Designing an antibody Fv against a Eubacteriales NYN domain-containing protein

The target's sequence is: MKTAILVDGGFYTRRAQKVFGDISAKDRATELVNYCKRHLNSHGENNDLYRIFYYDCPPTSKRIYHPFLQKQVEQIILISGDSDFVSAAKLARREGIDFILDPLGAPIKPDLFEHIDGLRTCDKAYTQNVTAIHKK

The starting heavy chain (HC) and light chain (LC), each numbered sequentially, are: VH: QVQLQQSGSELVRPGASVKLSCKASGYNLAYVTMHWVKQRPGQGLEWIGTIRPATGRIYYDEKFKNKATLTVDTSSSTAFMQLSSLTSEDSAVYFCTRIDLRRIPGQGFDYWGQGTLVTVSA VL: QAVVTQESALTTSPGETVTLTCRSSTGAITENNYPNWVQEKPDHFFTGLIGDKGVRLPGVPARFSGSLIGHKAALTITGAQTEDESVYFCALPGNRHWVFGGGTKLTVL

This is the structural model for those sequences.
């Protein structure tokens, strides 16, 4: 499937620093690219990368969903913590685009979880337990 | 106490349709994908398709996209599979199973229904 | 579509270690397409054993472990017990689908 990967840059950097330690910005960028490649081939899938969108400010539903993506991609993988992405997930569903979240082991709200097509992590260092979903 | 309770055996004629049910208890359907699997006598298992109850997203194996229709009723916590235009090739035991999406890593077919026997007889 | 191949039958004895294998016709089994392992006991009693990345599913005894050996997946039962006599299925994930192997009948004598 043709796939866009959307990255909350601040969230990724903070989680990766906590889990893997402090490294140069260049090395962190290389690590992120390799992590995105793992997403494309994870769970027996062989997906084609459309683009990696890197957000250096915290993204919202308004900032992450773009109408043109429905013409270019079949799947969105969002690497971000728990935020109000419900509207973006609903839009992706209406447009026939799979919406996958990777919270890097952070817990997420049930409201968001109920609107995503999958929850994914591509490194064991980002392990979360079976009760990762917050109570409302 | 996760449980998937399937509907009883079906004896049907060729050309008819049948709707199988899989009632979930002990968990919220919003946590999972529901999957359907076919087992013919003396043969292995065939994956039919999946439904994400929370979003309504459905995928079918190519062999079943014109045979099976997956639905869910969240108010009764029940998944359904309708099989249409039945032939003798559809005689099998049909299972529902689930994957808990909250398990990362370690997602898998953890709990299974008891199966529903469908017999297509002239 | 992939063909998933398993041994048709294996025999072991209580207390022994036995390894079941799973192979794909389309390529190597890796961490990226790690299979599920499922147990079928008599009268269609199915339970999950091993999930993604070799993680044991809920309630599965520690004697069951999943691993990768070369280009194959393996299910190892360390210290087999008589109740482990079952059929074991390997399920391989693909793009929006799953493929099951033919199953291995394990006899414990």
């Amino acid at each position: 499937m043709k796939t866009a990967i959307l990255v909350d840059g601040g969230f990724y950097t903070r989680r990766a620093q906590k889990v893997f330690g402090d490294i140069s910005a260049k090395d962190r960028a290389t690590e992120l690219v390799n992590y995105c490649k793992r997403h494309l081939n994870s769970h027996g899938e062989n997906n084609d990368l459309y683009r990696i969108f890197y957000y250096d400010c915290p993204p919202t539903s308004k900032r992450i969903y773009h109408p043109f993506l429905q013409k270019q991609v079949e799947q969105i993988i969002l690497i971000s913590g728990d935020s109000d992405f419900v509207s973006a997930a609903k839009l992706a569903r209406r447009e026939g685009i799979d919406f996958i979240l990777d919270p890097l082991g952070a817990p997420i709200k049930p409201d968001l979880f109920e609107h995503i097509d999958g929850l994914r992590t591509c490194d064991k260092a980002y392990t979360q337990n079976v009760t990762a979903i917050h109570k409302k | 106490q996760v449980q998937l309770q399937q509907s009883g055996s079906e004896l049907v004629r060729p050309g008819a349709s049948v709707k199988l049910s899989c009632k979930a208890s002990g968990y919220n359907l919003a946590y999972v994908t529901m999957h359907w699997v076919k087992q013919r006598p003396g043969q292995g298992l065939e994956w039919i398709g999946t439904i994400r109850p929370a979003t309504g997203r459905i995928y079918y194996d190519e062999k079943f996209k014109n045979k099976a229709t997956l639905t869910v009723d969240t108010s009764s916590s029940t998944a359904f599979m309708q099989l249409s235009s039945l032939t003798s090739e559809d005689s099998a035991v049909y299972f529902c199973t689930r994957i808990d999406l909250r398990r990362i890593p370690g997602q898998g077919f953890d709990y299974w229904g008891q199966g529903t026997l469908v017999t297509v007889s002239a | 579509q992939a063909v998933v191949t398993q041994e048709s039958a294996l025999t072991t004895s209580p207390g022994e270690t036995v390894t079941l294998t799973c192979r794909s016709s389309t390529g190597a089994i890796t961490e990226n397409n790690y299979p599920n392992w499922v147990q079928e006991k008599p009268d269609h009693f199915f339970t999950g054993l091993i999930g993604d990345k070799g993680v044991r599913l809920p309630g599965v005894p520690a004697r069951f472990s999943g691993s990768l050996i070369g280009h194959k997946a393996a299910l190892t039962i360390t210290g087999a017990q008589t109740e482990d006599e079952s059929v074991y299925f390997c399920a391989l994930p693909g793009n929006r689908h799953w493929v099951f192997g033919g199953g291995t009948k394990l006899t414990v004598l």

All structures and binding outcomes here come from a model's predictions for each variant, not from experiments.

What does HC R57->E / HC R102->P do to the starting design? By the model, it is far less likely to bind. HC R57, in CDR-H2, forms salt bridges with target D98 and D117, while HC R102, in CDR-H3, rests against target F113 and I133. The mutant cannot be placed reliably. Glutamate would face like charges and proline would constrain its loop, so either could be responsible.

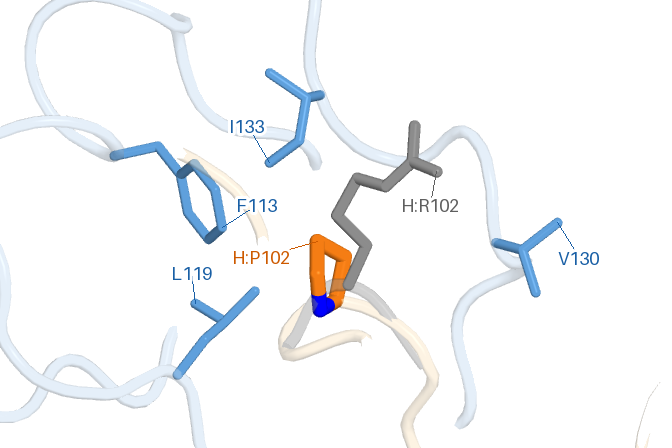
HC R102->P overlaid on the parent's pose near target F113 and I133, with the old side chain gray, the new one orange and the target blue. Throughout, dashed lines are the polar contacts of just the one model drawn; the description keeps to bonds found in a majority of the models.

How does HC R52->Y / HC T55->I fare? The model makes it much less likely to bind. In CDR-H2 of the parent sequence, HC R52 hydrogen-bonds to the backbone of target F113 and I116, and HC T55 touches target H115 and hydrogen-bonds to D117. The mutant's placement is uncertain. Tyrosine probably cannot reproduce arginine's spread of hydrogen-bond donors, though the two mutations are not separated.

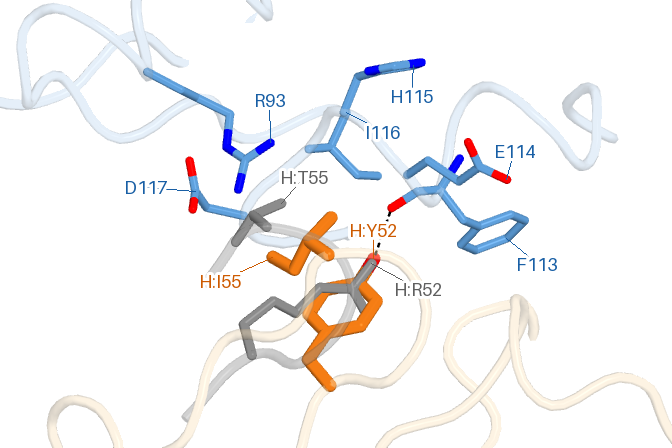
HC T55->I and HC R52->Y beside target F113, H115, I116 and D117.

What follows from LC D52->G / LC N95->R? Predicted binding becomes far less likely. LC D52, in CDR-L2, hydrogen-bonds to target H43, and LC N95, in CDR-L3, lies against target E45 and bonds to the N46 backbone. Arginine might seem to suit E45, but no dependable pose emerges. Its bulk may crowd this loop, or glycine may loosen CDR-L2.

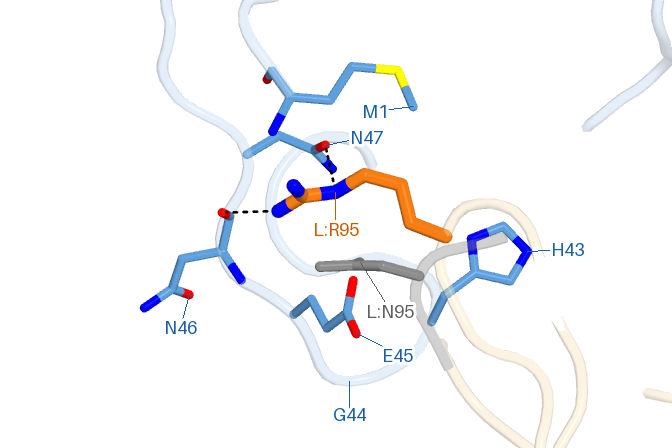
LC N95->R near target H43, E45 and N46.

Does HC Y59->L / LC D52->S / LC G94->Q change the picture? This design is less likely to bind, by the model. The hydrogen bonds from HC Y59 to target D98 and from LC D52 to target H43 disappear, and LC Q94 only grazes the target, as glycine did. HC Q107 also loses its bond to the target L119 backbone. The cost may be cumulative.

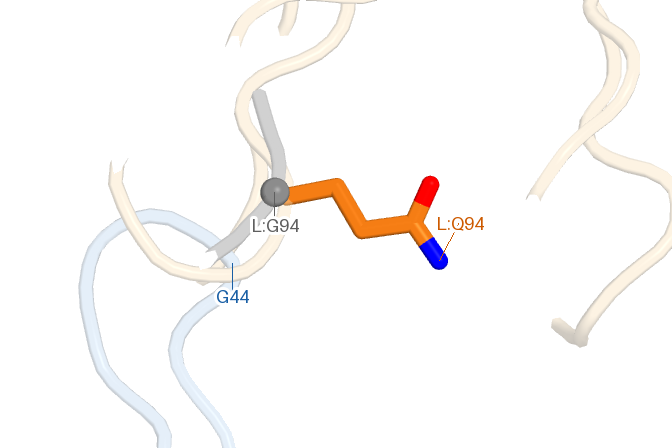
LC G94->Q beside target G44.

What about LC N33->A / LC R96->W? The model rates it less likely to bind. LC A33, in CDR-L1, gains contact with target H43. LC W96, in CDR-L3, covers target M1, I100 and D117 and hydrogen-bonds to D98, but gives up arginine's salt bridges to E45 and D98. The added packing seems a poor exchange for positive charge on this acidic patch.

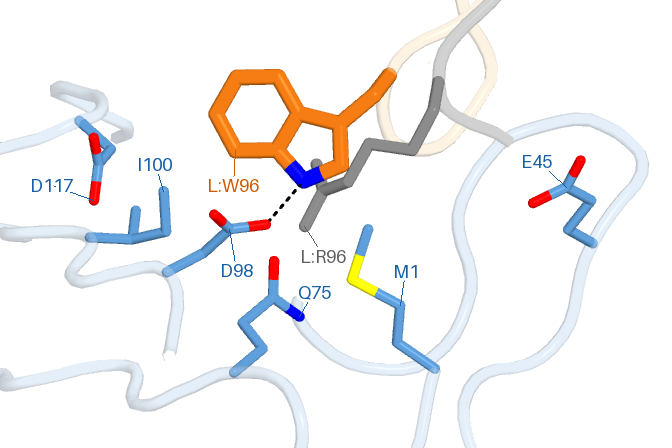
LC R96->W among target M1, E45, D98, I100 and D117.

Where does HC R57->L / HC R102->Y / LC N95->D lead? It is far less likely to bind in the prediction, and no trustworthy complex forms. Leucine cannot keep the salt bridges of HC R57, tyrosine reshapes the contact with target F113, and aspartate brings negative charge toward target E45. Any of these could contribute.

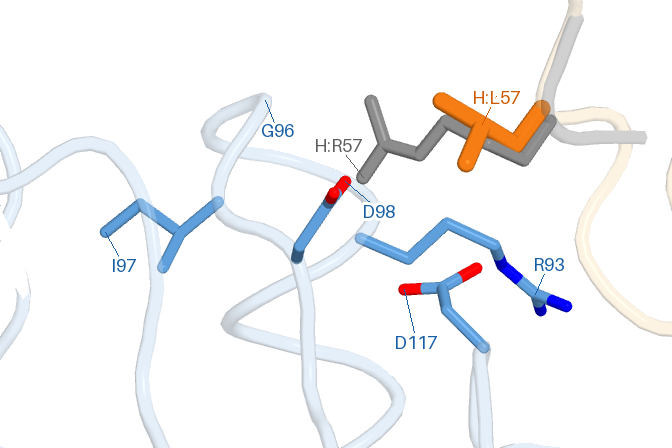
HC R57->L overlaid on the parent's pose near target I97, D98 and D117.

What is the effect of HC R57->G / LC R96->Y? The modelled chance of binding falls steeply. In the parent sequence both arginines pair with target D98, one from each chain. Removing them leaves that acid without these partners, which plausibly explains why the model cannot settle on a pose.

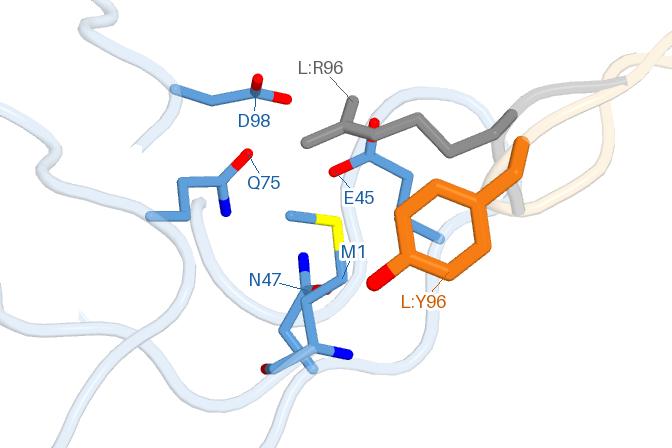
LC R96->Y overlaid on the parent's pose near target E45, Q75 and D98.

How does LC N32->L / LC N33->K / LC G94->H compare? By the model, it is about as likely to bind, and the parent sequence stays. LC L32 keeps a backbone hydrogen bond to target H43 and adds packing on R38 and N41. LC K33 meets target G44, while LC H94 hardly reaches the target. This edge appears tolerant, perhaps because backbone bonds can survive a change of side chain.

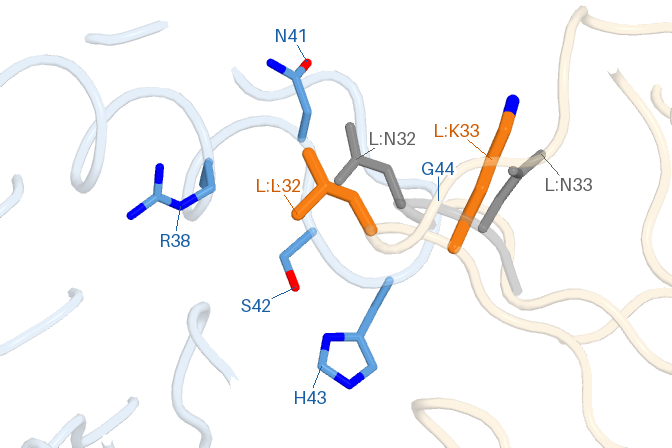
LC N32->L and LC N33->K near target R38, N41, H43 and G44.

What happens with HC Y59->E / HC I104->P? Predicted binding is essentially unchanged, so neither mutation is kept. HC P104, in CDR-H3, lies on target L119, R120 and T121 just as isoleucine does, suggesting that a compact nonpolar residue suffices. HC E59 trades a hydrogen bond for a like charge near target D98, with no evident net penalty.

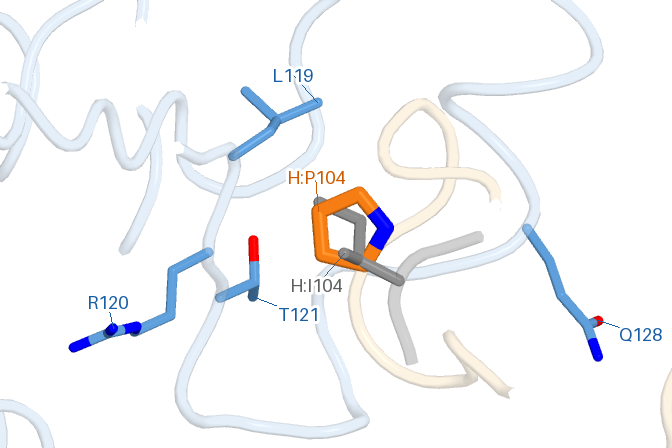
HC I104->P against target L119, R120 and T121.

What should we expect of HC Y31->A / HC I104->K / LC N33->L? It is much less likely to bind, according to the model, which finds no convincing placement. Alanine removes the CDR-H1 ring that leans on target F113, and lysine puts positive charge near target R120. Both are plausible costs. LC N33 only brushes target G44, so its part is harder to judge.

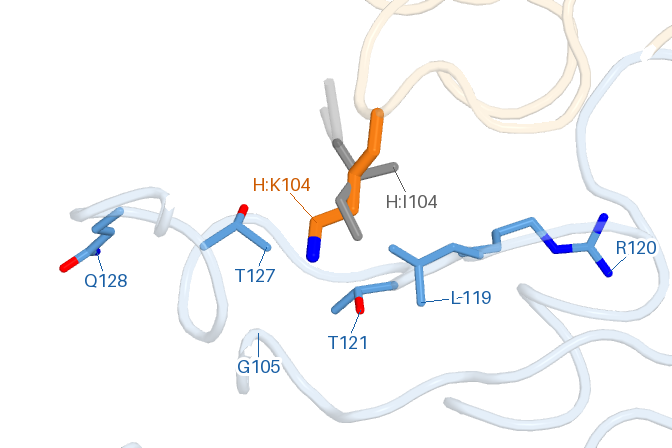
HC I104->K near target L119, R120 and T121.

What does LC K53->M / LC H97->Y do? The model finds it more likely to bind, and it becomes the parent sequence. LC K53, in CDR-L2, lies against target K124, another positive residue. Methionine removes that charge, spreads across target C122, D123 and K124, and makes a backbone hydrogen bond to K124. LC Y97 touches and hydrogen-bonds to target E45, where histidine had no lasting contact. Either mutation may supply the gain, which comes despite losing the bond from LC D52 to target H43.

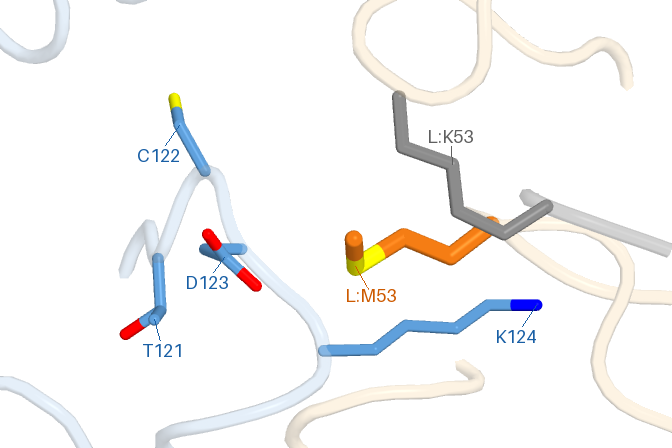
LC K53->M beside target C122, D123 and K124.

How does this parent sequence respond to HC R52->K / LC R96->M? Binding becomes far less likely by the model, with no reliable pose. Lysine keeps the charge at HC 52 but lacks the broad guanidinium group that bonds to the backbone of target F113 and I116. Methionine cannot keep the salt bridge from LC 96 to target D98. Both losses may matter.

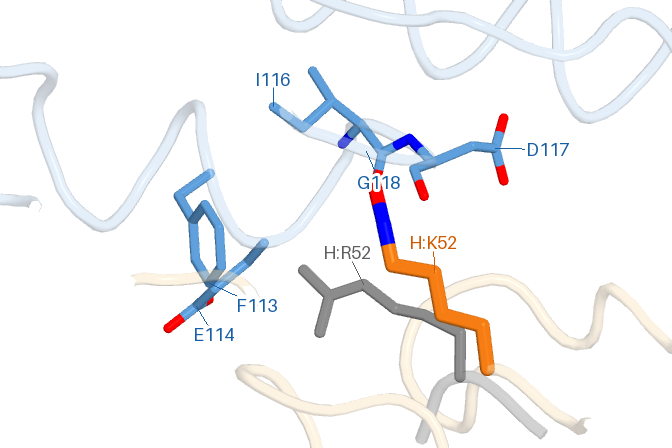
HC R52->K near target F113, I116 and D117.

And LC E31->T / LC R96->I? This design is far less likely to bind in the model. LC E31 only skims target K124, and threonine makes no persistent contact. LC I96 scarcely reaches target M1 and D98, so the salt bridge goes, as does the bond from LC Y97 to target E45. The missing arginine is the likelier cause, since every replacement tried there accompanies a decline.

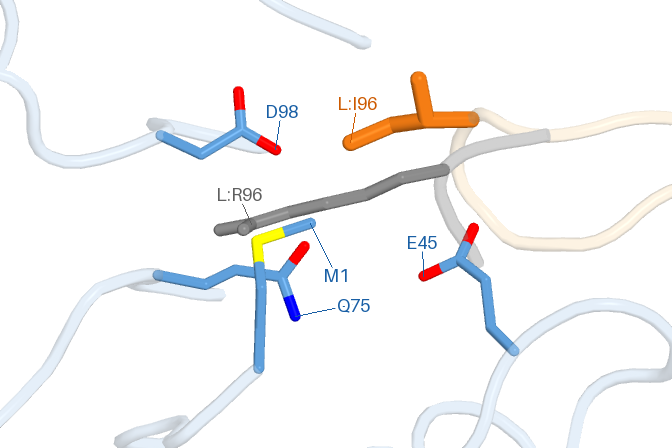
LC R96->I near target M1, E45 and D98, with the old binder overlaid on the new pose.

What comes of HC T55->I / HC Y59->H / LC N95->G? It is more likely to bind, by the model, and takes over as the parent sequence. HC I55 extends threonine's packing on target H115 to R93 and D117, and its backbone hydrogen-bonds to R93. LC G95 exchanges asparagine's contacts around target E45 for a backbone bond to H43, while LC R96 regains its salt bridge to E45. HC H59 loses the bond to target D98, which thus appears dispensable. No mutation earns sole credit, but isoleucine's presence here points to HC R52->Y as the likelier problem in their earlier pairing.

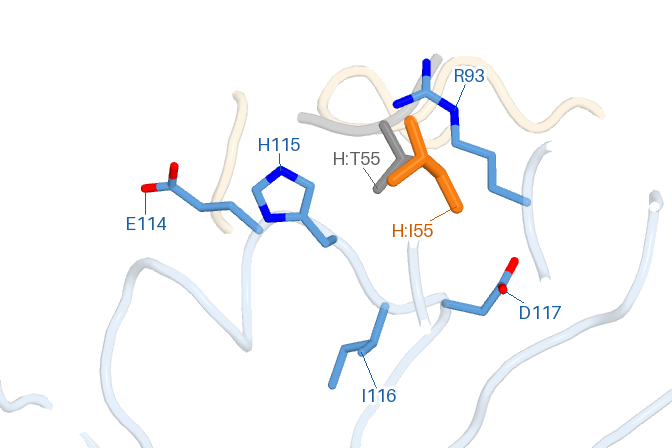
HC T55->I against target R93, H115 and D117.

How does HC I55->W / HC R102->V turn out? The model judges it much less likely to bind. HC W55 still touches target R93 and H115 and reaches K90, but loses the D117 contact and the backbone bond to R93. HC V102 retains contact with target F113 and I133, while LC E31 loses a salt bridge to target K124. Tryptophan may be too bulky or valine too short, but the contacts do not fully explain so large a drop.

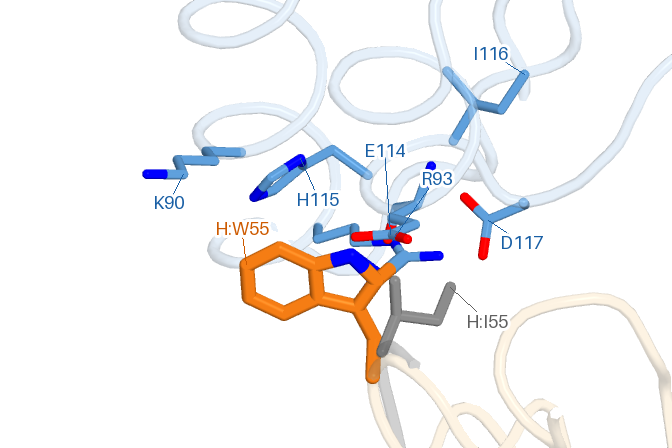
HC I55->W near target K90, R93, E114 and H115.

What does HC R102->Y / HC R103->S bring? The predicted likelihood of binding drops sharply. HC Y102 keeps target F113 but trades I133 for I108, and HC 103 stays clear of the target with either side chain. HC I104 loses its packing on target P103 and L119, and HC R57 its bond to the I97 backbone. This suggests that CDR-H3 sits less well.

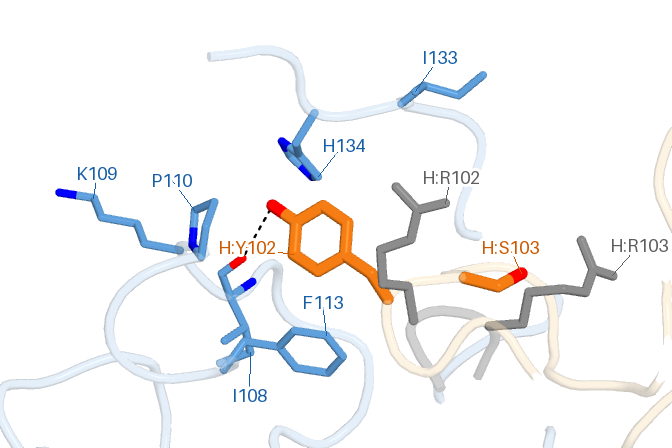
HC R102->Y and HC R103->S near target I108, F113 and I133.

What is the result of HC A54->R / HC Q107->M? It is far less likely to bind, by the model. HC A54 rests on target E114, whereas arginine forms salt bridges with D98 and D117 and approaches the like-charged R93. HC M107 gives up glutamine's bond to the target L119 backbone and touches H43. The antibody shifts, and HC Y31 and R52 lose their hold on target F113. The new salt bridges apparently cannot repay that displacement.

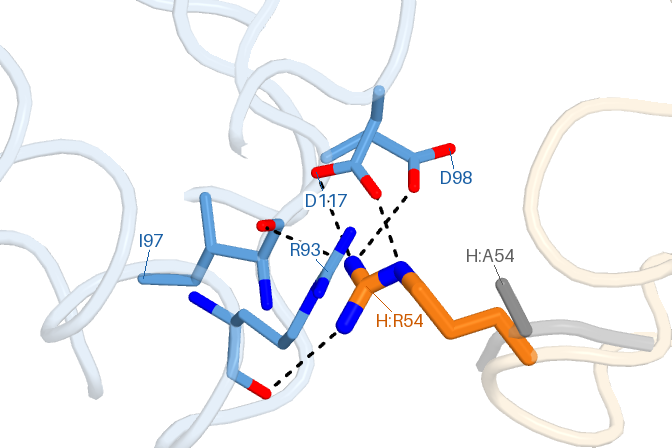
HC A54->R near target R93, D98 and D117, with the old binder overlaid on the new pose.

The best design carries HC T55->I / HC Y59->H / LC K53->M / LC H97->Y / LC N95->G. The model places it confidently and rates it far more likely to bind than the start.

Its sequence is: VH: QVQLQQSGSELVRPGASVKLSCKASGYNLAYVTMHWVKQRPGQGLEWIGTIRPAIGRIHYDEKFKNKATLTVDTSSSTAFMQLSSLTSEDSAVYFCTRIDLRRIPGQGFDYWGQGTLVTVSA VL: QAVVTQESALTTSPGETVTLTCRSSTGAITENNYPNWVQEKPDHFFTGLIGDMGVRLPGVPARFSGSLIGHKAALTITGAQTEDESVYFCALPGGRYWVFGGGTKLTVL

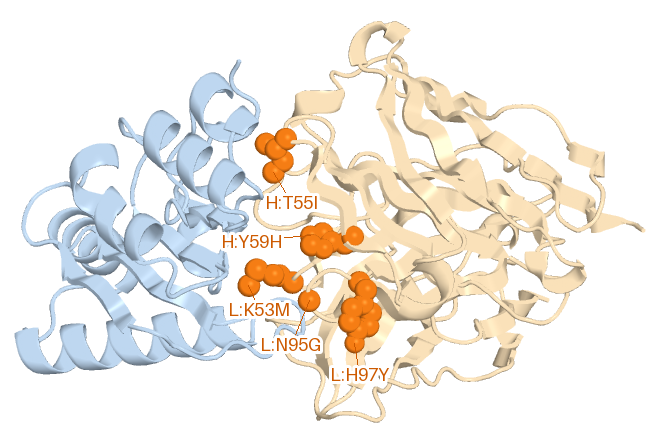
The final complex, with the target pale blue, the binder pale orange and side chains that differ from the start as orange spheres.

The predictions favor arginine at HC 57 and LC 96, facing the target's acidic D98, D117 and E45, and at HC 52, bonding to the backbone of F113 and I116. Around target F113, they favor keeping HC Y31 and R102. They also favor moderate nonpolar side chains: isoleucine at HC 55 against target R93 and H115, isoleucine or proline at HC 104 along L119 and R120, and methionine at LC 53 beside K124. Small residues appear to suit HC 54 and LC 95, while HC 59 and LC 32 seem more forgiving.

The changes to avoid, by the model, are replacing those arginines, adding bulk at HC 54 or 55, and putting a charged side chain at HC 104 or LC 95. Because the mutations always come in groups, each preference remains an inference.